User: The target is a tetratricopeptide repeat protein from Cytophagales.

Target sequence: MSTLDDLFARLREASTPTEIEALQDGIWQIWLMTGHPLLDKYLESGMRAMAAGDYTLAIREFSFLIDASPDYAEGWNKRATAHYLRGEYRASLDDARQTLRLEPRHFGALSGRATMLLHLGDVAGSLRALQRLEHLCPNWPGLQTRLRDLRDQLDEPGL

Starting binder: MLTLEDLEELAKEQFDFAYNIMRDFKVLIRAMEADPDSSPEEIESIAEPMIKILQKVIEDESS

The predicted pose of the binder on its target:
């Protein structure tokens, strides 16, 4: 069993918020590894731009990262986040889809997908994305409440 | 001074895009804290805009 597989197996069984956060941190650190200083540079510059609210620059830098390493799932995930912050929900979904093609257990991309689908009015799709999260981390704080809320929205008249 | 703990507290029950953004900002803060050329003042100057962005996302998504 790989280190990543072991962390996900533990995440599935985790029962407290502190345990969940520590496991998610460990997984995220593995996902962030680029293996190359040039890729590290694009990643950092894009993240600094995003933190400064310059989402256009962030998207450009993350696009360089993706072009240089299209199999690096986190590059696509970062650009999805920047697109969301710029209000570009469809573009964000497209990048989240690429993230999930490369890393099907990417709980950040699943969370982002659920948010973007809800913005676009696809409540059923949002629910399905959160159900995939539930399979990975059933005790994630707040998740069961959000699942219930989405199910309630699907059952209300006028949907 | 704003810290990783402040970001985590703000987003502690979030699992939507606020969660993604919190994770990304934690990565940046950790990288700056590990950089011997970064000062606490510089870290805080970057962290303040991050907190405002996160607060706005939580507000926008909370309904």
């Amino acid at each position: 069993m790989s280190t990543l597989d072991d962390l996900f197996a533990r995440l599935r069984e985790a029962s407290t918020p502190t345990e969940i956060e520590a496991l998610q941190d460990g997984i995220w650190q593995i996902w962030l590894m680029t293996g190359h200083p040039l890729l590290d540079k694009y990643l950092e510059s894009g993240m600094r731009a995003m933190a400064a609210g310059d989402y256009t620059l962030a998207i450009r830098e993350f696009s360089f990262l993706i072009d240089a390493s299209p199999d690096y799932a986190e590059g696509w995930n970062k650009r999805a986040t920047a697109h969301y912050l710029r209000g570009e929900y469809r573009a964000s979904l497209d990048d989240a889809r690429q993230t999930l093609r490369l890393e099907p257990r990417h709980f950040g991309a699943l969370s982002g997908r659920a948010t973007m689908l809800l913005h676009l009015g696809d409540v059923a799709g949002s629910l399905r994305a959160l159900q995939r999260l539930e399979h990975l981390c059933p005790n994630w704080p707040g998740l069961q409440t959000r699942l219930r809320d989405l199910r309630d929205q699907l059952d209300e008249p006028g949907l | 001074m704003l810290t990783l703990e402040d970001l985590e507290e703000l987003a502690k029950e979030q699992f939507d895009f606020a969660y993604n953004i919190m994770r990304d900002f934690k990565v940046l803060i950790r990288a700056m804290e590990a950089d011997p050329d970064s000062s606490p003042e510089e870290i805080e100057s970057i962290a303040e805009p991050m907190i405002k962005i996160l607060q706005k996302v939580i507000e926008d998504e909370s309904s």

Advisor: All structures and binding outcomes here are computed predictions, not measurements.

User: What happens with serine in place of the binder's Phe17 and leucine in place of Met50?

Advisor: This variant is predicted to bind more weakly, so the start remains the running best. Phe17 nestles among target Ala80, Thr81, Tyr84, Gly112, Thr115 and Met116, whereas serine keeps only the Tyr84 contact and a backbone hydrogen bond to Thr115. Leu50 touches target Ala51 as methionine does, making the lost ring the likelier cause.

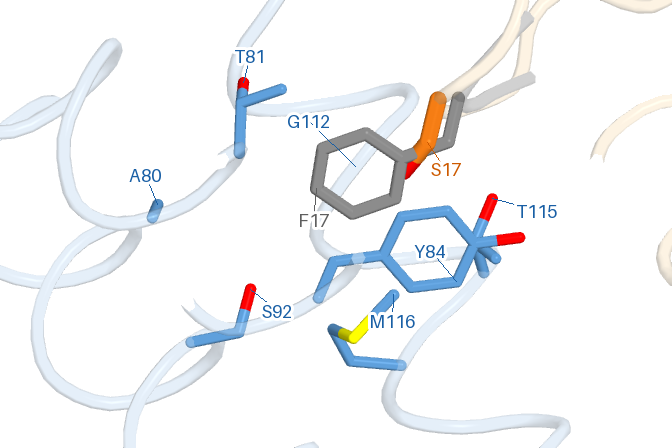
Serine (orange) in place of Phe17 (gray), with target residues including Thr81, Tyr84 and Met116 in blue. Dashes in these pictures mark polar contacts in a single prediction; the text counts only contacts that most of the models share.

User: And proline in place of Tyr19?

Advisor: Computed binding goes up, and Pro19 is carried forward. Tyrosine hydrogen-bonds to target Gln24 and leans on Phe107 and Trp140, while proline has no lasting contact. The benefit may be indirect: proline often suits the start of a helix, here the second, and binder Asp16 and Asn20 gain contacts with target Thr115 and Trp28, respectively.

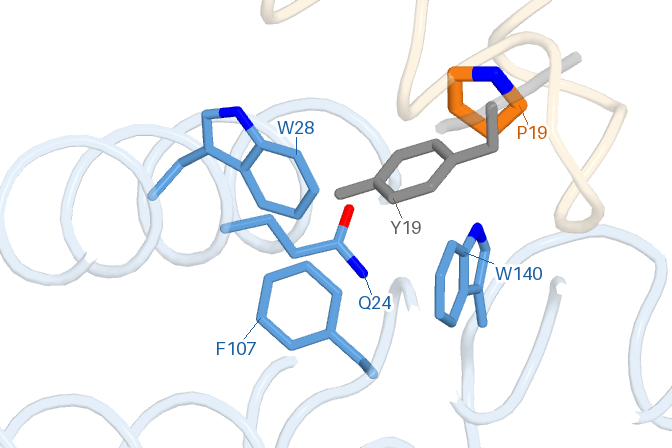
Proline in place of Tyr19, with target Gln24, Trp28, Phe107 and Trp140.

User: What about glycine in place of Asp16 with histidine in place of Arg23?

Advisor: Predicted binding is about the same, and neither swap is kept. In the loop, glycine retains a backbone hydrogen bond to target Ser111 but loses the salt bridge to Arg146. Histidine trades polar links to target Gln24 and Asp25 for contact with Leu32, staying against Trp28.

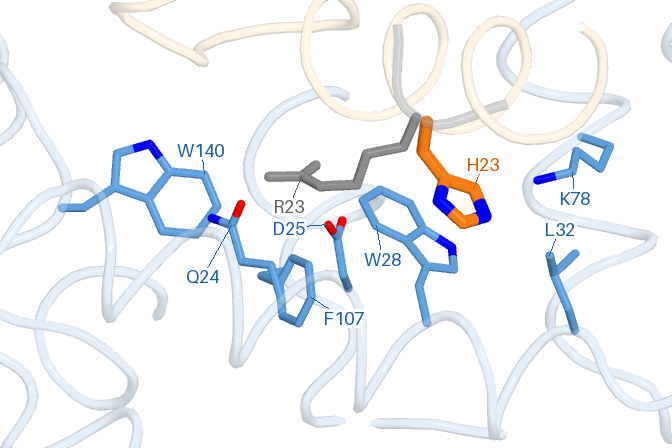
Histidine in place of Arg23, with target Gln24, Asp25, Trp28 and Leu32.

User: How does valine in place of Ile21 fare?

Advisor: It is disfavored by the calculation. From the second helix, isoleucine rests against target Thr81 and Leu85. Valine, one carbon smaller, hardly reaches either, suggesting that this patch needs the extra hydrophobic length.

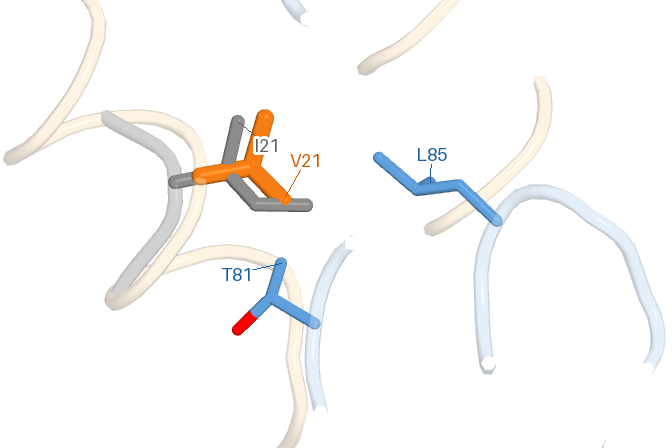
Valine in place of Ile21, with target Thr81 and Leu85.

User: What of tryptophan in place of Asn20 and leucine in place of Val57?

Advisor: The pair is expected to reduce affinity. Tryptophan adds contact with target Phe107 but forfeits asparagine's hydrogen bonds to Ser111 and the Gly108 backbone. On the third helix, Leu57 touches target Leu85 as well as Tyr84. The lost hydrogen bonds may outweigh the added packing, though either swap could be responsible.

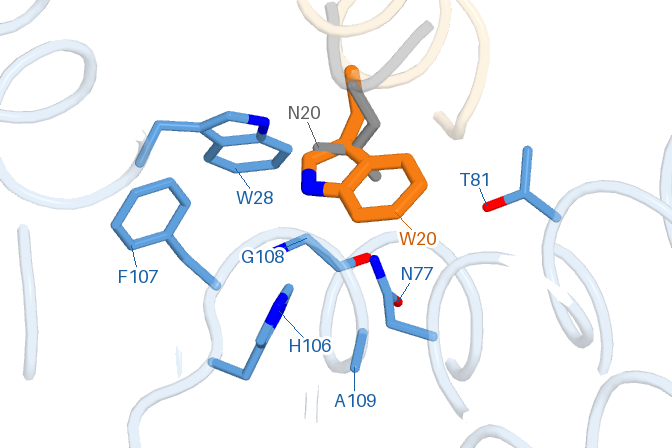
Tryptophan in place of Asn20, with target Trp28, Phe107 and Gly108.

User: And glycine in place of Asp16 with glutamine in place of Asn20?

Advisor: This variant is predicted to bind more tightly and becomes the running best. Glutamine keeps the hydrogen bond to the target's Gly108 backbone and exchanges the one to Ser111 for one to Asn77. Glycine gives up aspartate's polar contacts, while binder Glu61 gains a hydrogen bond to target Thr115. The longer amide may fit better, but the swaps share the credit.

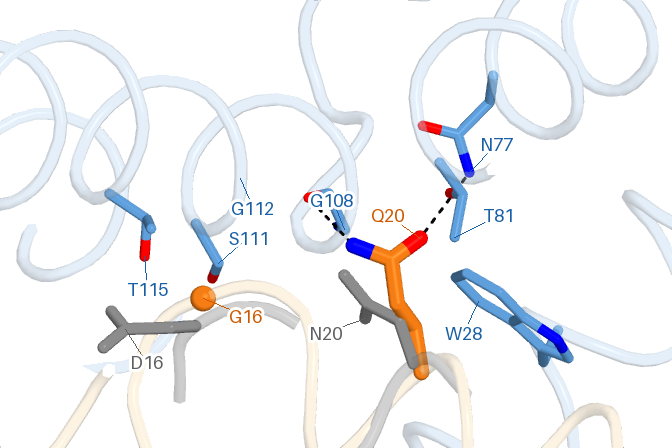
Glutamine in place of Asn20 and glycine in place of Asp16, with target Asn77, Gly108, Ser111 and Thr115.

User: What does asparagine in place of Glu13 do?

Advisor: Computed binding holds steady, so Glu13 stays. This first-helix glutamate lies against target Pro141, which asparagine only grazes. That contact seems to contribute little.

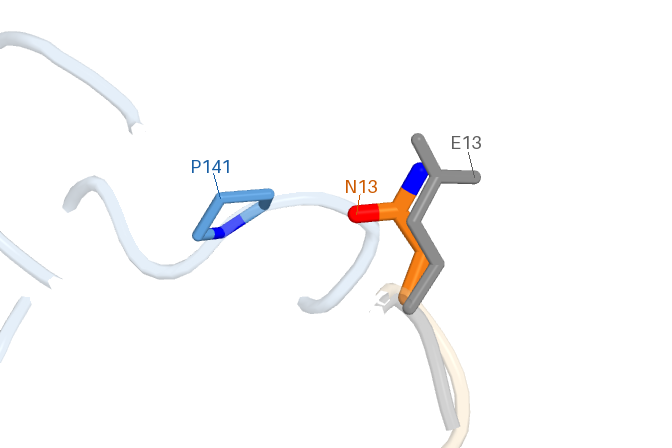
Asparagine in place of Glu13, with target Pro141.

User: How about tryptophan in place of Leu28 and phenylalanine in place of Val57?

Advisor: Computed binding goes down sharply. Both rings keep the old contacts, with target Arg48 and Tyr84 respectively, and add Met47 and Leu85. However, binder Phe17, Val27 and Ile46 each lose a contact, so the extra bulk may disturb how the helices sit.

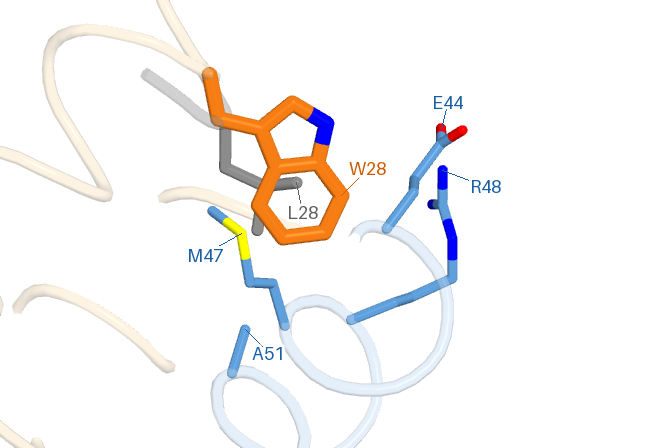
Tryptophan in place of Leu28, with target Met47 and Arg48.

User: What about proline in place of Phe15 and serine in place of Pro49?

Advisor: Together they are predicted to boost binding, and both join the running best. In the loop, Pro15 keeps target Trp140 and Leu143, leaves Gly142 and Arg146, and picks up Leu133. Where Pro49 scarcely meets the target, serine hydrogen-bonds to its Ala51 backbone and rests on Ala52. Binder Glu42 also gains a salt bridge to target Arg48.

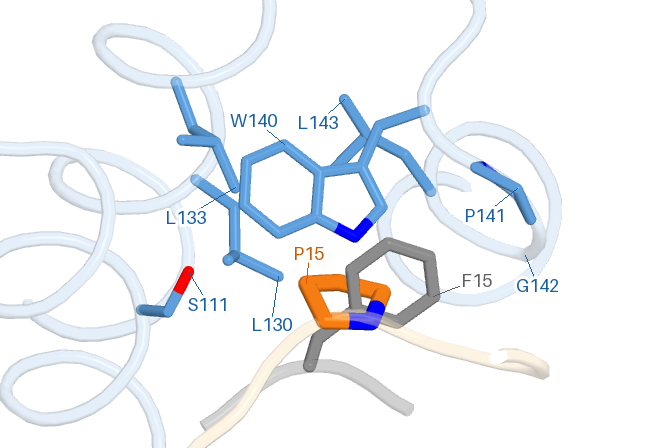
Proline in place of Phe15, with target Leu133, Trp140 and Leu143.

User: And serine in place of Arg23 with methionine in place of Glu61?

Advisor: The variant is predicted to bind more weakly. Serine loses arginine's hold on target Gln24, Asp25 and Trp28, and methionine loses the hydrogen bonds to target Thr115 and Arg146. Two sites loosen at once, so their costs cannot be separated.

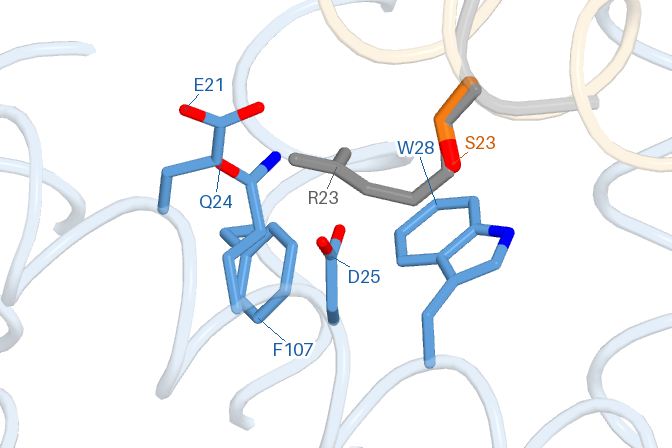
Serine in place of Arg23, with target Gln24, Asp25 and Trp28.

User: What comes of valine in place of Ala47 and proline in place of Ser49?

Advisor: Expected affinity is essentially unchanged, and the running best stands. Neither residue at binder position 47 engages the target steadily. Proline still touches target Ala52 but drops the hydrogen bond to Ala51, which suggests that bond is dispensable.

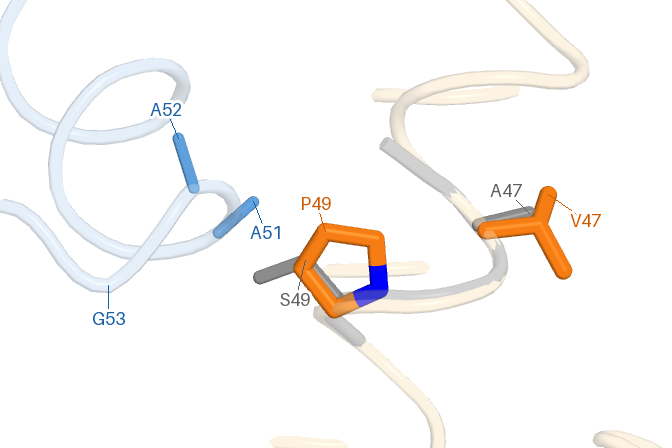
Proline in place of Ser49 and valine in place of Ala47, with target Ala51, Ala52 and Gly53.

User: How about histidine in place of Leu28 and methionine in place of Val57?

Advisor: They are strongly disfavored by the calculation. Histidine still meets target Arg48, and methionine adds Leu85 to Tyr84, so the local contacts do not explain the drop. Farther off, binder Gln20 and Asp24 lose contacts with target Trp28, perhaps reflecting a shifted fit.

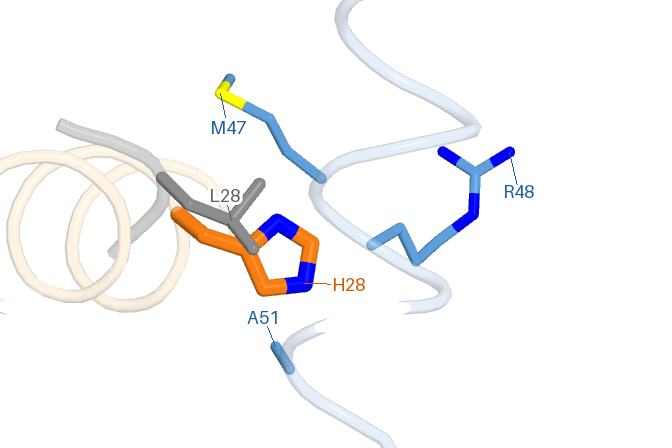
Histidine in place of Leu28, with target Met47, Arg48 and Ala51.

User: And phenylalanine in place of Gln20 with proline in place of Ser49?

Advisor: This pair is predicted to diminish binding. Phenylalanine spreads onto target Phe107, Ser111 and Trp140 but cannot make glutamine's hydrogen bonds to Asn77 and Gly108. Pro49 again loses the bond to target Ala51, but is tolerated alongside Val47, so the missing amide is the likelier cause.

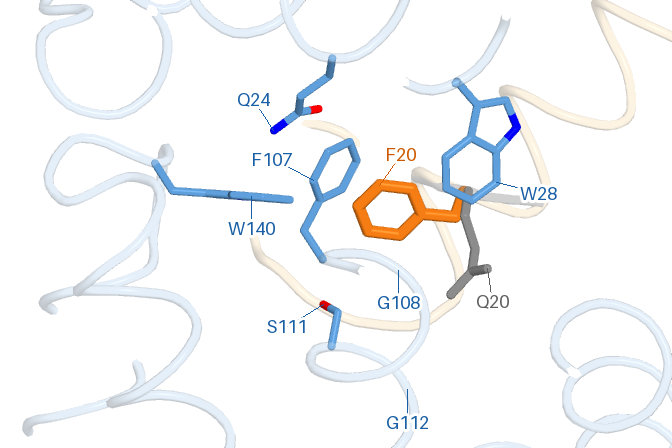
Phenylalanine in place of Gln20, with target Trp28, Phe107, Gly108 and Trp140.

User: What about lysine in place of Arg23 and valine in place of Ile53?

Advisor: Computed binding stays level, and neither is adopted. Lysine, also positively charged, reproduces arginine's links to target Gln24, Asp25 and Trp28. On the third helix, valine keeps target Leu85 while losing Ala51 and Tyr55, apparently at little cost.

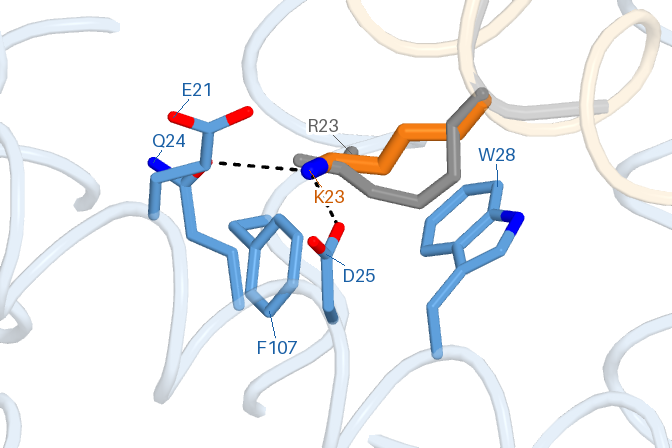
Lysine in place of Arg23, with target Gln24, Asp25 and Trp28.

User: How do arginine in place of Phe17 and alanine in place of Ser49 fare?

Advisor: They are expected to reduce affinity. Arginine hydrogen-bonds to target Thr81 but leaves Thr115 and Met116, and binder Gln20 loses its grip on target Gly108. Alanine gives up the bond to target Ala51. A charge probably suits the largely nonpolar site around binder Phe17 poorly, though that swap is not isolated.

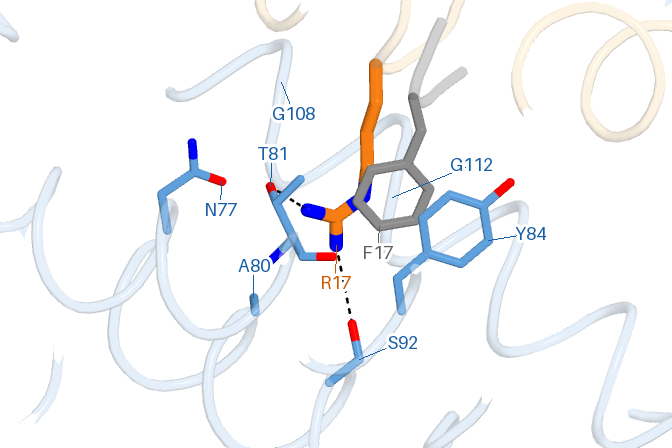
Arginine in place of Phe17, with target Ala80, Thr81, Tyr84 and Gly112.

User: And histidine in place of Arg23 by itself?

Advisor: The calculation shows no clear preference, so Arg23 remains. Histidine loses the hydrogen bond to target Gln24 and the salt bridge to Asp25 but still lies against Trp28. Covering that ring may matter more than carrying a charge.

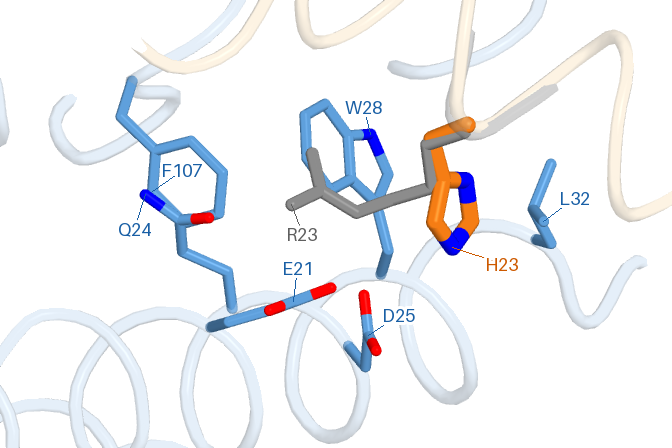
Histidine in place of Arg23, with target Gln24, Asp25 and Trp28.

User: What does leucine in place of Val27 do?

Advisor: Predicted binding hardly moves, and Val27 stays. Valine sits against target Leu32 from the second helix, while leucine, despite its length, only brushes it. That contact appears forgiving.

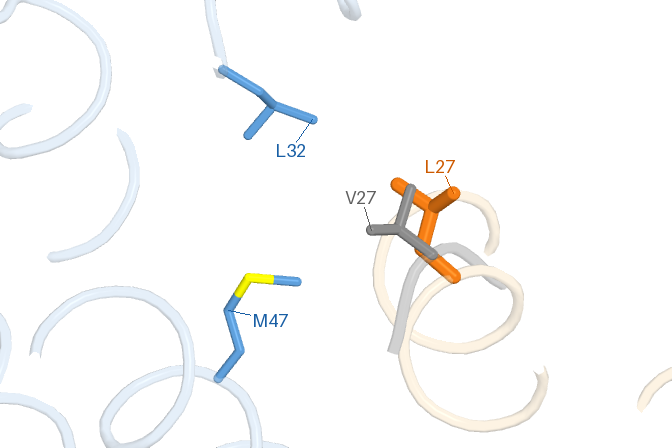
Leucine in place of Val27, with target Leu32 and Met47.

User: What of tyrosine in place of both Ile53 and Asp60?

Advisor: This variant is predicted to bind far more weakly. Tyr53 abandons isoleucine's contacts with target Ala51, Tyr55 and Leu85 and touches only Gly53, as though the ring does not fit. Tyr60 keeps a hydrogen bond to target His119 but exchanges Tyr84 for Tyr89. Either change could contribute.

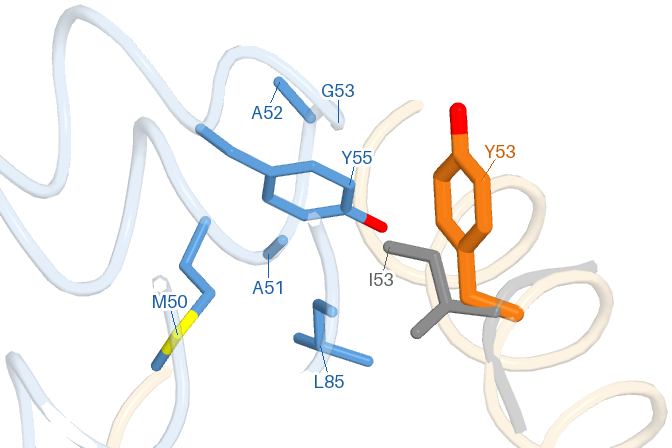
Tyrosine in place of Ile53, with target Ala51, Gly53, Tyr55 and Leu85.

User: And isoleucine in place of Pro15?

Advisor: Computed binding is much the same, so Pro15 is retained. Isoleucine keeps target Trp140 and Leu143 and trades Leu133 for Leu130, Gly142 and Arg146. This patch seems to accept either nonpolar side chain.

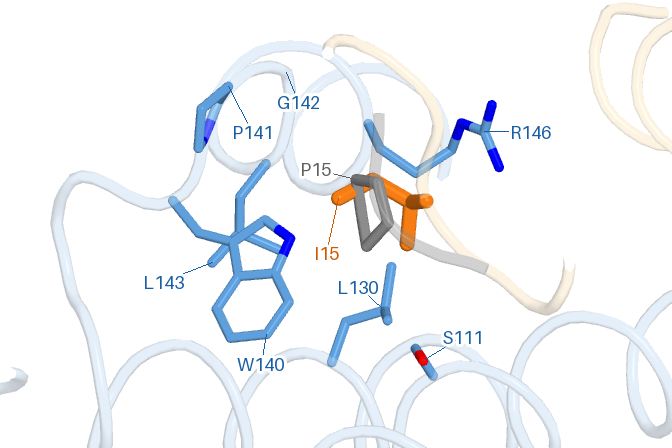
Isoleucine in place of Pro15, with target Leu130, Trp140, Leu143 and Arg146.

User: Which design is best overall?

Advisor: It carries Pro15, Gly16, Pro19, Gln20 and Ser49, and is predicted to bind far more tightly than the start, with a confidently modelled interface.

Final binder: MLTLEDLEELAKEQPGFAPQIMRDFKVLIRAMEADPDSSPEEIESIAESMIKILQKVIEDESS

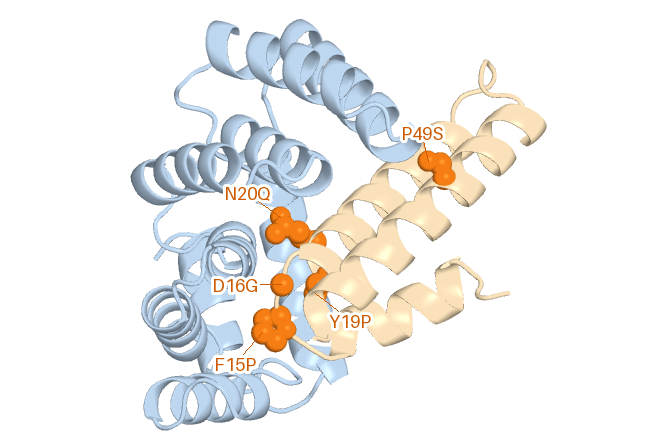
The final complex, with the target pale blue, the binder pale orange and side chains that differ from the start as orange spheres.

User: What does this target want from a binder?

Advisor: The predictions favor an interface built around the binder's second helix: an aromatic ring at 17 against target Tyr84 and Met116, isoleucine at 21 reaching target Thr81 and Leu85, and an amide at 20 that hydrogen-bonds to the target's Gly108 backbone. Binder position 23 accepts arginine, lysine or histidine, all touching target Trp28. Proline is favored at binder position 19, and proline or isoleucine serves at 15.

In the binder, the calculations disfavor shortening Ile21. They also disfavor variants with serine or arginine at 17, aromatics at 20, tyrosines at 53 and 60, or serine at 23 with methionine at 61. Every variant that enlarges Val57 is predicted to bind more weakly, especially when a ring also replaces Leu28. Apart from Ile21, these warnings rest on paired swaps, but they point toward modest aliphatic side chains at 28, 53 and 57.